# Fitting a Helical Minibinder to a Ferritin Heavy Chain Surface

The target is the ferritin heavy chain A-like protein from Marmota, a member of the family that stores iron in cells. Both the structures and the verdicts below are computed, not measured at the bench.

Target sequence: MAEQEEEEENKGPISEECIAPINQLAARQLHMGDAYLFMASCYKEEMEIPCFVIFFEDQAEVKRFQAKRFIRYLRKRQGTVCLPNIERPEIGNWGNAIEALTSALQMENVITKNLEDLNTLATNANDAGLLKFLKDFLIKQKRNTDYLELQISYEHQSEEMRRQETSEMTS

Starting design, 73 residues: MSAEDRYKVNSNLVFVKHPGSKRLRQRIAKEFIKWIKRQLRKNPDLSKKDKKELKDLIKALEKVYRTGKPLGE

A model of the two together, with the target as the first chain:
Amino acid sequence: MAEQEEEEENKGPISEECIAPINQLAARQLHMGDAYLFMASCYKEEMEIPCFVIFFEDQAEVKRFQAKRFIRYLRKRQGTVCLPNIERPEIGNWGNAIEALTSALQMENVITKNLEDLNTLATNANDAGLLKFLKDFLIKQKRNTDYLELQISYEHQSEEMRRQETSEMTS
Amino acid sequence: MSAEDRYKVNSNLVFVKHPGSKRLRQRIAKEFIKWIKRQLRKNPDLSKKDKKELKDLIKALEKVYRTGKPLGE
């Protein structure tokens, strides 16, 4: 089984310098999940296909699941769980979908930086287990931020197209 | 189709075309199919071209739902 072959890579206690960054990432993932749920509640619509509500609800679950994985991994590696406070006043009323998506991208970019910094610490510590653990998160994080950037671009393009069609006096 | 309906179609297409989350694509494809079927029922006066476009889109979205792969794959 592939899981049995991974056991050698997770030997021993995690390096001390990695404990705080892992706790920070777990806390930021939980905060991001709460932000996505709040965004979902702000964009309830009368229309029957609220693509942003579906997206935000889905991402909220993903982020909470990811936070739990970081906590479990830290405990598996004998690290102390101590989630810091994340103070971000931007969780509030967003004026439109583009503003909400832009805020989400900004918050996700902070998480990306924290993941990359932790990956550097793991490399310097020669922690093969942590590097393997982080690999999937880095791939998924890049995919998610690329998706947010693409969606923001399409929303700008779609807004321009609607403005053009409306000015042509559509019935 | 109205400009607003075109916006909804285009916005939802982004969610099913890009190689993001398989789960998200499947969930949006399912709801997108439901929405399209409602538009076909509510708007019997749609042009033959618009009706065919929407029916072809349903078929493509059913493949996205079944396979989880991005639209067009």
């Amino acid at each position: 089984m592939a899981e049995q072959e991974e056991e050698e890579e997770n030997k021993g206690p995690i390096s001390e310098e990695c404990i705080a960054p892992i706790n920070q990432l777990a806390a930021r993932q939980l905060h991001m999940g709460d932000a996505y749920l709040f965004m979902a509640s702000c964009y309830k619509e009368e229309m029957e296909i609220p693509c942003f509500v579906i997206f935000f609800e889905d991402q909220a679950e993903v982020k909470r699941f990811q936070a739990k994985r970081f906590i479990r991994y830290l405990r598996k590696r004998q690290g102390t769980v101590c989630l810091p406070n994340i103070e971000r006043p931007e969780i509030g009323n967003w004026g439109n979908a583009i503003e909400a998506l832009t805020s989400a991208l900004q918050m996700e970019n902070v998480i990306t930086k924290n993941l990359e910094d932790l990956n550097t610490l793991a490399t310097n510590a020669n922690d093969a287990g942590l590097l393997k653990f982080l690999k999937d998160f880095l791939i998924k994080q890049k995919r998610n931020t690329d998706y947010l950037e693409l969606q923001i671009s399409y929303e700008h393009q779609s807004e321009e197209m609607r403005r053009q069609e409306t000015s042509e006096m559509t019935s | 189709m109205s400009a607003e309906d075109r916006y909804k179609v285009n916005s939802n297409l982004v969610f099913v075309k890009h190689p993001g989350s398989k789960r998200l694509r499947q969930r949006i494809a399912k709801e997108f199919i439901k929405w399209i079927k409602r538009q076909l029922r509510k708007n019997p006066d749609l042009s033959k071209k618009d009706k065919k476009e929407l029916k072809d889109l349903i078929k493509a979205l059913e493949k996205v739902y079944r396979t989880g792969k991005p639209l067009g794959e």

The starting design lays its first two helices on the target. On helix 1, F15 sits among the target's C51, F52, F55, Y147 and Q151, with V14 beside it against Q151 and Y154. Y7 and S11 each hydrogen-bond to the target's E155, and N12 touches C51. In the following loop, H18 meets Y147 and L150. On helix 2, L24 covers I54, F55 and D58, I28 and E31 touch I54, and W35 reaches E48 and I49. R23, R27 and R38 form salt bridges with target acids. Helix 3 makes no listed contact.

Each trial makes two substitutions in the parent, the best design so far.

## S11P and F15N

What happens when helix 1 swaps a small polar serine for proline and a large aromatic for a small amide?

Prediction: the pair is expected to hurt, and the parent stays. S11 gives up its hydrogen bond to E155, and F15 its broad contact with C51, F52, F55, Y147 and Q151. The new side chains cannot be placed reliably. A likely factor is proline, which fits poorly inside a helix, but the trial does not separate the two changes.

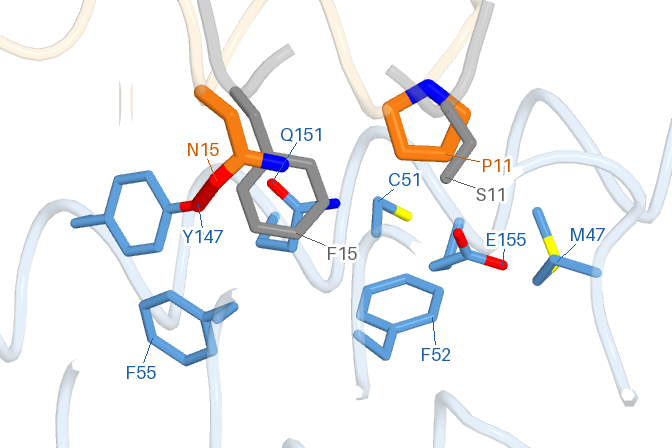
S11P and F15N near the target's C51, F52, F55, Y147 and E155, with old side chains gray, new ones orange and target residues blue. Throughout, dashed lines are the polar contacts of just the one model drawn; only those that persist from model to model count as bonds in the text.

## H18S and S21E

In the loop, histidine becomes the smaller serine, and S21, near the target's D58, becomes glutamate. Does the interface notice?

Prediction: neutral, so the parent is kept. S18 still touches Y147 but loses L150, while E21 brings a negative charge close to the negative D58. Neither change looks favorable, yet the predicted cost is negligible, perhaps because this loop carries little of the binding.

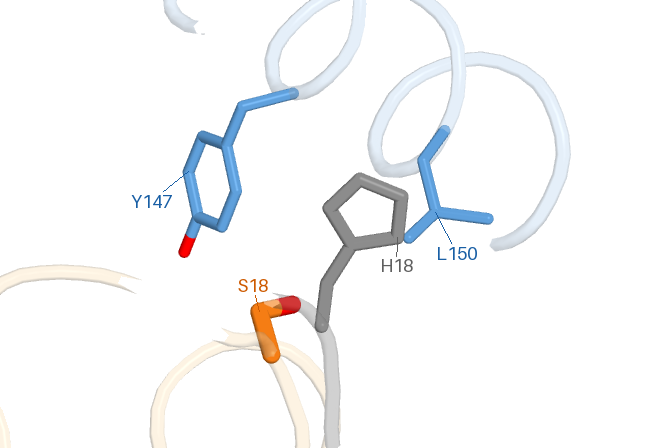
H18S beside the target's Y147 and L150.

## F15N and H18Y

Can a larger aromatic at 18 accompany asparagine at 15?

Prediction: no clear change, and the parent remains. N15 keeps C51 and Y147, adding a hydrogen bond to Y147, but loses F52, F55 and Q151. Y18 rests against D146, Y147 and L150 and hydrogen-bonds to the backbone of R143 and Y147. V14 also gains L150. The new contacts may offset those lost at 15.

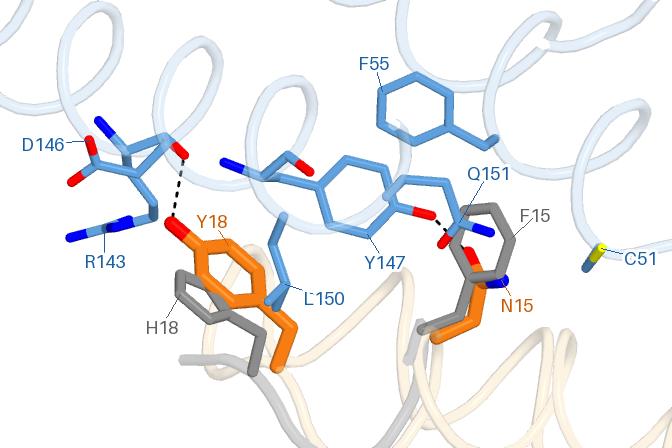
F15N and H18Y near the target's C51, F55, R143, Y147 and L150.

## F15H and F32A

Now F15 becomes histidine, a smaller and more polar ring, and F32, which only grazes the target's I49, is cut back to alanine. What follows?

Prediction: neutral again, with no change of parent. H15 holds C51, F55 and Q151 and gains a hydrogen bond to Q151, but gives up F52 and Y147. A32 has no lasting contact. The polar bond may make up for the lost packing.

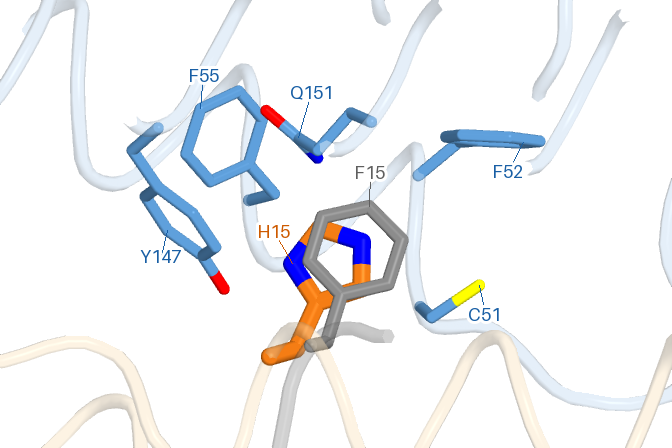
F15H among the target's C51, F52, F55, Y147 and Q151.

## I28E and F32R

What if helix 2 trades two hydrophobic side chains for charged ones?

Prediction: the double change is predicted to bind more weakly, so it is dropped. I28 had been resting on I54, and F32 had only a marginal touch on I49. The model cannot settle either replacement. Glutamate is a poor partner for greasy I54, which may contribute, though arginine at 32 could matter too.

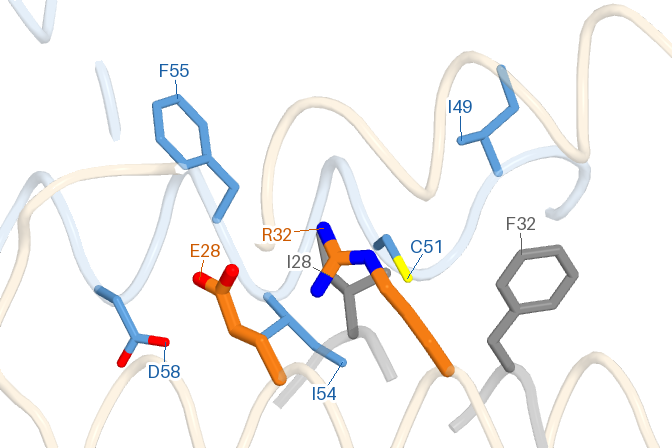
I28E and F32R near the target's I49, C51, I54, F55 and D58.

## F15M and K49D

Here F15 becomes methionine, flexible and still hydrophobic, while K49 on helix 3 flips from positive to negative. Which way does it go?

Prediction: a large predicted gain, and this design becomes the parent. M15 touches P50, C51 and F52, but no longer F55, Y147 or Q151. Y7 trades R162 for Y154. Position 49 has no steady target contact before or after. The contact list, if anything shorter at 15, does not explain the size of the gain.

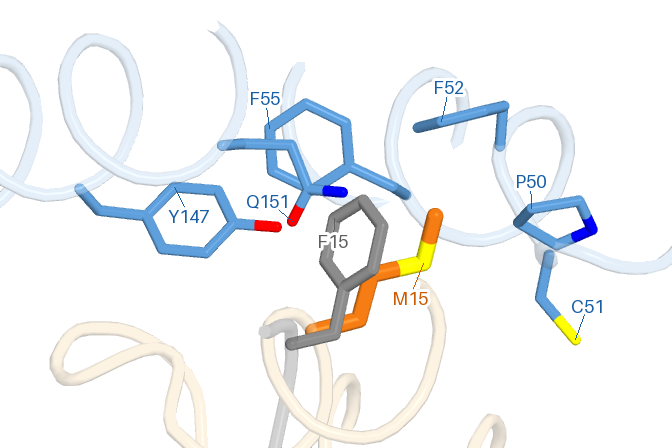
F15M near the target's P50, C51, F52, F55, Y147 and Q151.

## P19S and R27N

Does the parent need its loop proline and the arginine that pairs with the target's E57?

Prediction: about even, so the parent stands. S19 keeps Y147 but loses R143. N27 has only a faint touch on I54 and no salt bridge. S11 gains a hydrogen bond from its backbone to Q151, which may soften the losses.

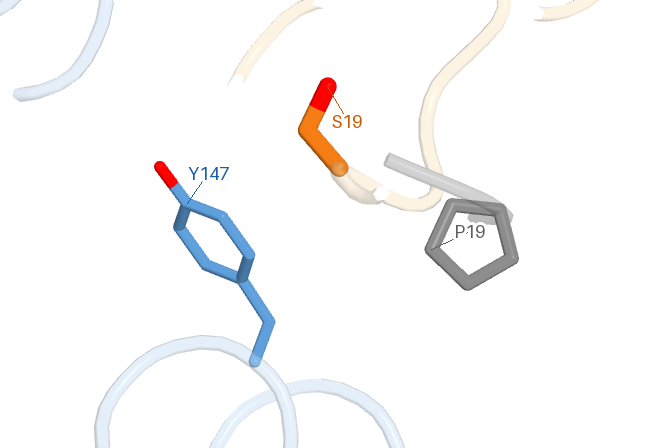
P19S beside the target's Y147, with the old binder laid onto the new pose.

## V14A and L24V

Two hydrophobic side chains are trimmed, one on each contacting helix. How much does size matter?

Prediction: the trimmed design underperforms in silico by a wide margin and is set aside. A14 keeps Y154 but loses L150 and Q151; V24 keeps D58 but loses I54 and F55. S11 also loses its hydrogen bond to E155. Less hydrophobic surface is a reasonable explanation, shared between the two sites.

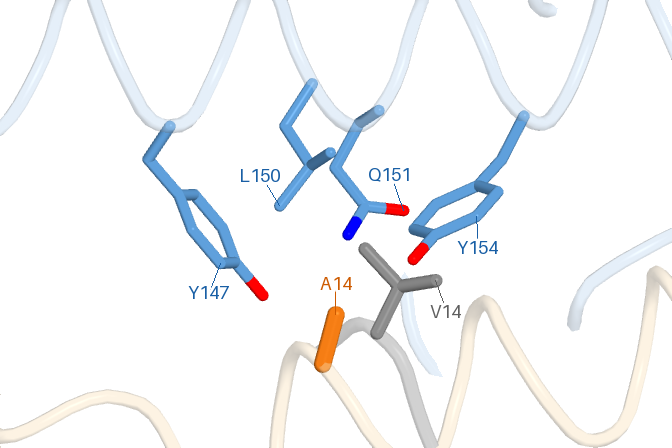
V14A near the target's Y147, L150, Q151 and Y154.

## P19R and L24Q

What if the loop proline becomes a long cation and L24 becomes polar?

Prediction: strongly deleterious, and the parent is unchanged. P19 had lain against R143 and Y147, and L24 against I54, F55 and D58; neither new side chain has a dependable placement. R19 would bring positive charge near R143, and Q24 would put a polar group by I54 and F55. Either could hurt.

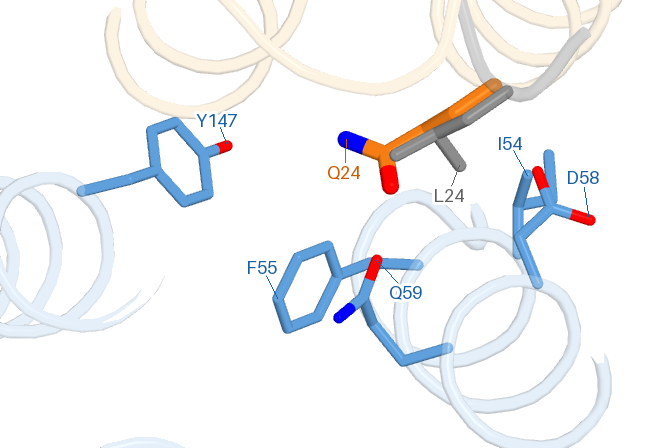
L24Q near the target's I54, F55, D58, Q59 and Y147.

## S11V and M15L

Serine becomes a similarly compact but nonpolar valine, and methionine becomes branched leucine. Is more grease, or a different shape, welcome?

Prediction: a large predicted loss, leaving the parent in place. S11 had hydrogen bonds to Q151 and E155 and lay against P50 and Y154; V11 has only weak touches on Q151 and Y154. L15 keeps C51 and picks up Y147, but loses P50 and F52. Valine cannot replace the side-chain hydrogen bonding, a probable part of the loss.

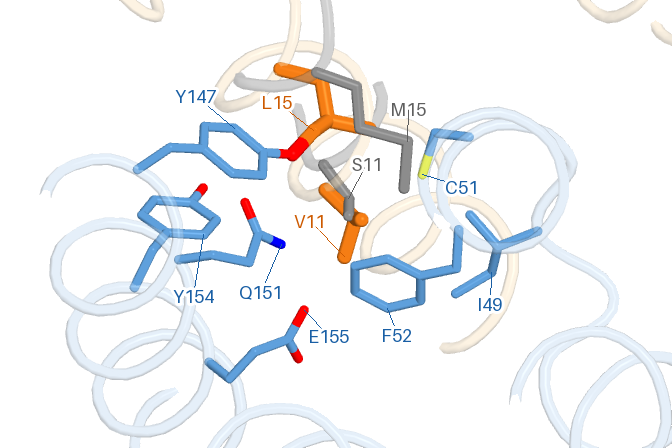
S11V and M15L near the target's C51, F52, Y147, Q151 and E155.

## G20L and I28Q

A bare loop glycine gains a hydrophobic side chain, while I28 becomes a polar glutamine. Do these help or hurt?

Prediction: the pair is expected to help, and it becomes the parent. L20 now covers R143, N144 and Y147, where glycine had no steady contact. Q28 keeps C51 and I54 and adds a hydrogen bond to the backbone of C51. Y7 also gains I49 and R162, and S11 gains I49, while P19 loses R143 and W35 loses I49. Added loop packing and the new hydrogen bond both fit the gain.

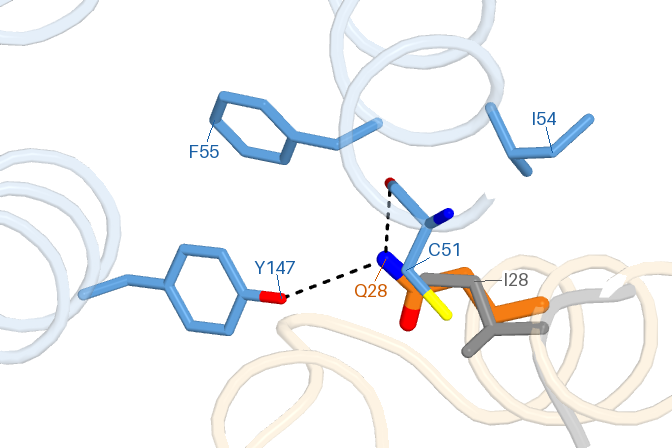
I28Q near the target's C51, I54, F55 and Y147.

## N12K and E31I

N12 lies against I49, P50 and C51 and hydrogen-bonds to the backbone of C51. Could a lysine there, with isoleucine at 31, do better?

Prediction: much weaker binding is predicted, so the parent holds. K12 touches C51 and F52 and forms a salt bridge with E155, but loses the bond to C51. Y7 loses its hydrogen bond to E155. I31 keeps I54 and adds P50. One new salt bridge apparently does not repay the lost hydrogen bonds.

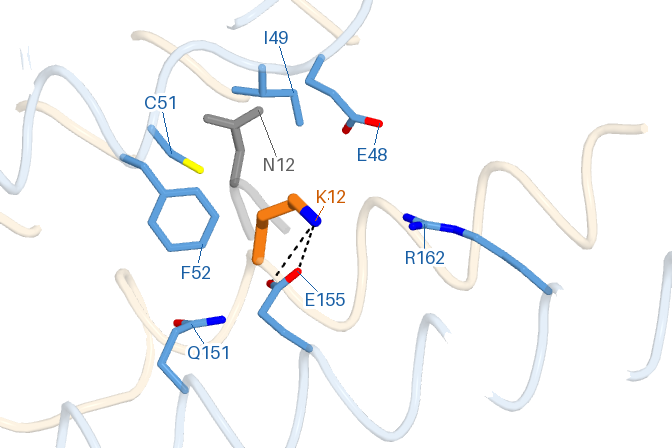
N12K near the target's I49, C51, F52, Q151 and E155.

## M15K and R23F

Can a charge sit at 15 while R23 gives up its own for an aromatic ring?

Prediction: severely deleterious, and the parent carries on. K15 gains a salt bridge with E155 and keeps C51 and F52, but loses F55, Y147 and Q151. R23's salt bridge with E61 vanishes, and F23 finds no steady contact. Charge among the hydrophobic residues around 15 is a plausible problem, alongside the lost pairing at 23.

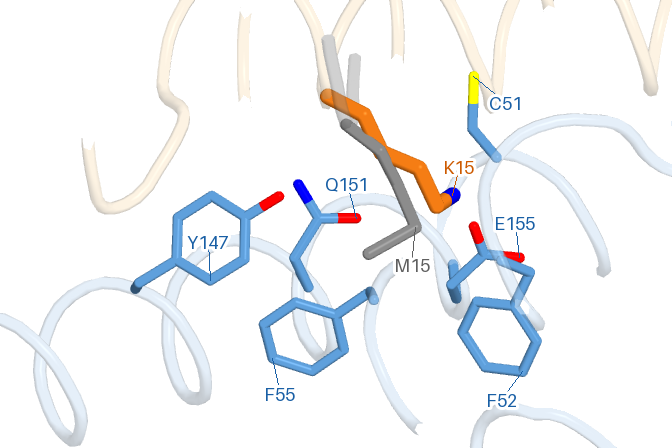
M15K near the target's C51, F52, F55, Y147, Q151 and E155.

## V14F and K63Y

What does a large aromatic do at 14, with tyrosine placed at 63 on helix 3?

Prediction: this pair outperforms the parent in silico and replaces it. F14 keeps Q151 and Y154 and adds L150. K8 gains a hydrogen bond to the backbone of M47, and the backbones of N10 and H18 gain bonds to Y154 and Y147. Some contacts of S11, M15 and H18 are lost. Position 63 has no steady target contact either way. The larger hydrophobic surface at 14 is the likeliest contributor.

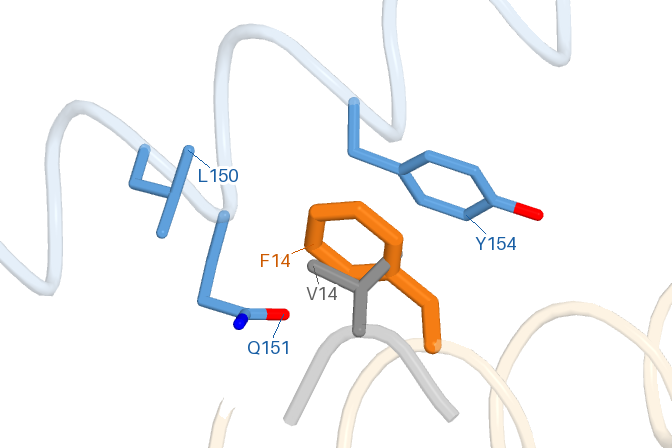
V14F near the target's L150, Q151 and Y154.

## N12D and W35F

Asparagine becomes its charged look-alike, and tryptophan becomes a smaller aromatic. Are these mild changes?

Prediction: a large loss is predicted, and the parent survives. D12 keeps its bond to the backbone of C51 and its contact with I49, but loses P50. F35 touches E48 and P50 without W35's hydrogen bond to the backbone of E48. K8 also loses its bond to M47. The lost hydrogen bonds may explain part of the drop; the added negative charge at 12 may add to it.

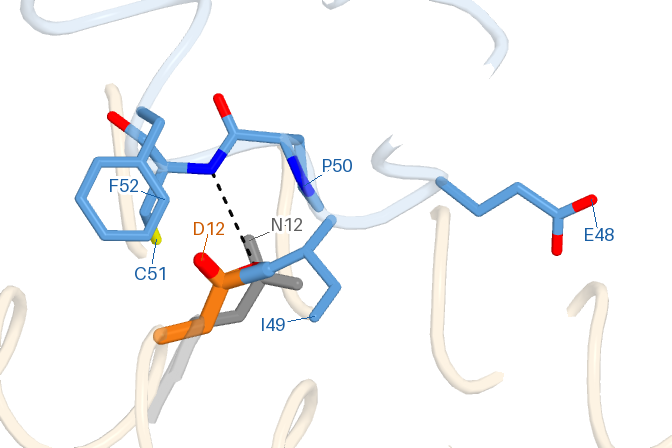
N12D near the target's E48, I49, P50, C51 and F52.

## S11T and Y65E

Threonine keeps serine's hydroxyl and adds a methyl; glutamate replaces tyrosine at 65 on helix 3. Does it matter?

Prediction: essentially neutral, so the parent stays. T11 loses the hydrogen bond to E155 but lies against I49 and F52. Position 65 has no steady target contact before or after. New packing may balance the lost bond.

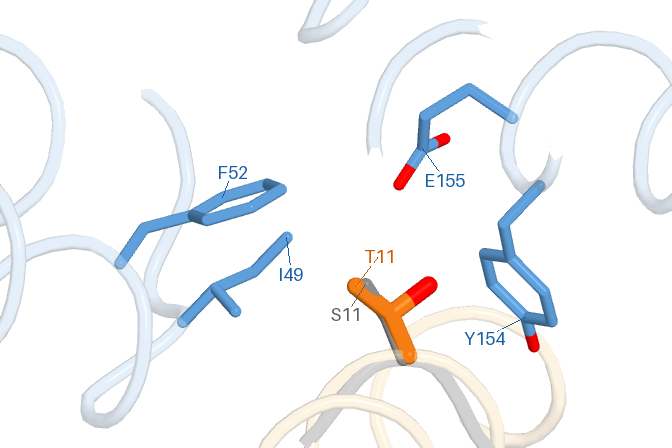
S11T near the target's I49, F52, Y154 and E155.

## The best design

The overall best is the parent carrying F15M, K49D, G20L, I28Q, V14F and K63Y. It is predicted to bind far more tightly than the starting design, with a confidently modelled interface.

Final design: MSAEDRYKVNSNLFMVKHPLSKRLRQRQAKEFIKWIKRQLRKNPDLSKDDKKELKDLIKALEYVYRTGKPLGE

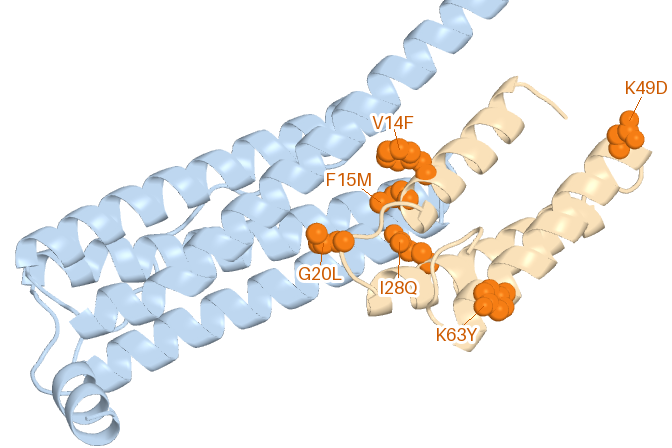
The whole final complex, with the target pale blue, the binder pale orange and side chains that differ from the start as orange spheres.

## What this target wants from a binder

Every trial pairs two substitutions, so these lessons are leanings, not isolated effects.

The predictions favor a hydrophobic core on the binder's helix 1. Position 15, facing C51 and F52, does best with methionine; leucine and lysine both appear in much weaker designs. Position 14 favors a large phenylalanine against L150, Q151 and Y154, and alanine looks too small. On helix 2, leucine at 24 suits I54 and F55, as both the valine and glutamine designs fall sharply.

Around that core, the predictions favor precise polar partners. Asparagine at 12 serves the backbone of C51, and both charged replacements accompany large losses. Position 11 suits a small hydroxyl side chain: serine or threonine, rather than proline or valine. At 28, glutamine appears in a gain and glutamate in a loss. W35, bonded to the backbone of E48, is worth keeping.

The loop is more forgiving at 18, while leucine at 20 adds useful contact with R143 and Y147. Avoid trimming the core, placing charge within it, or trusting a new salt bridge to pay for lost packing and hydrogen bonds.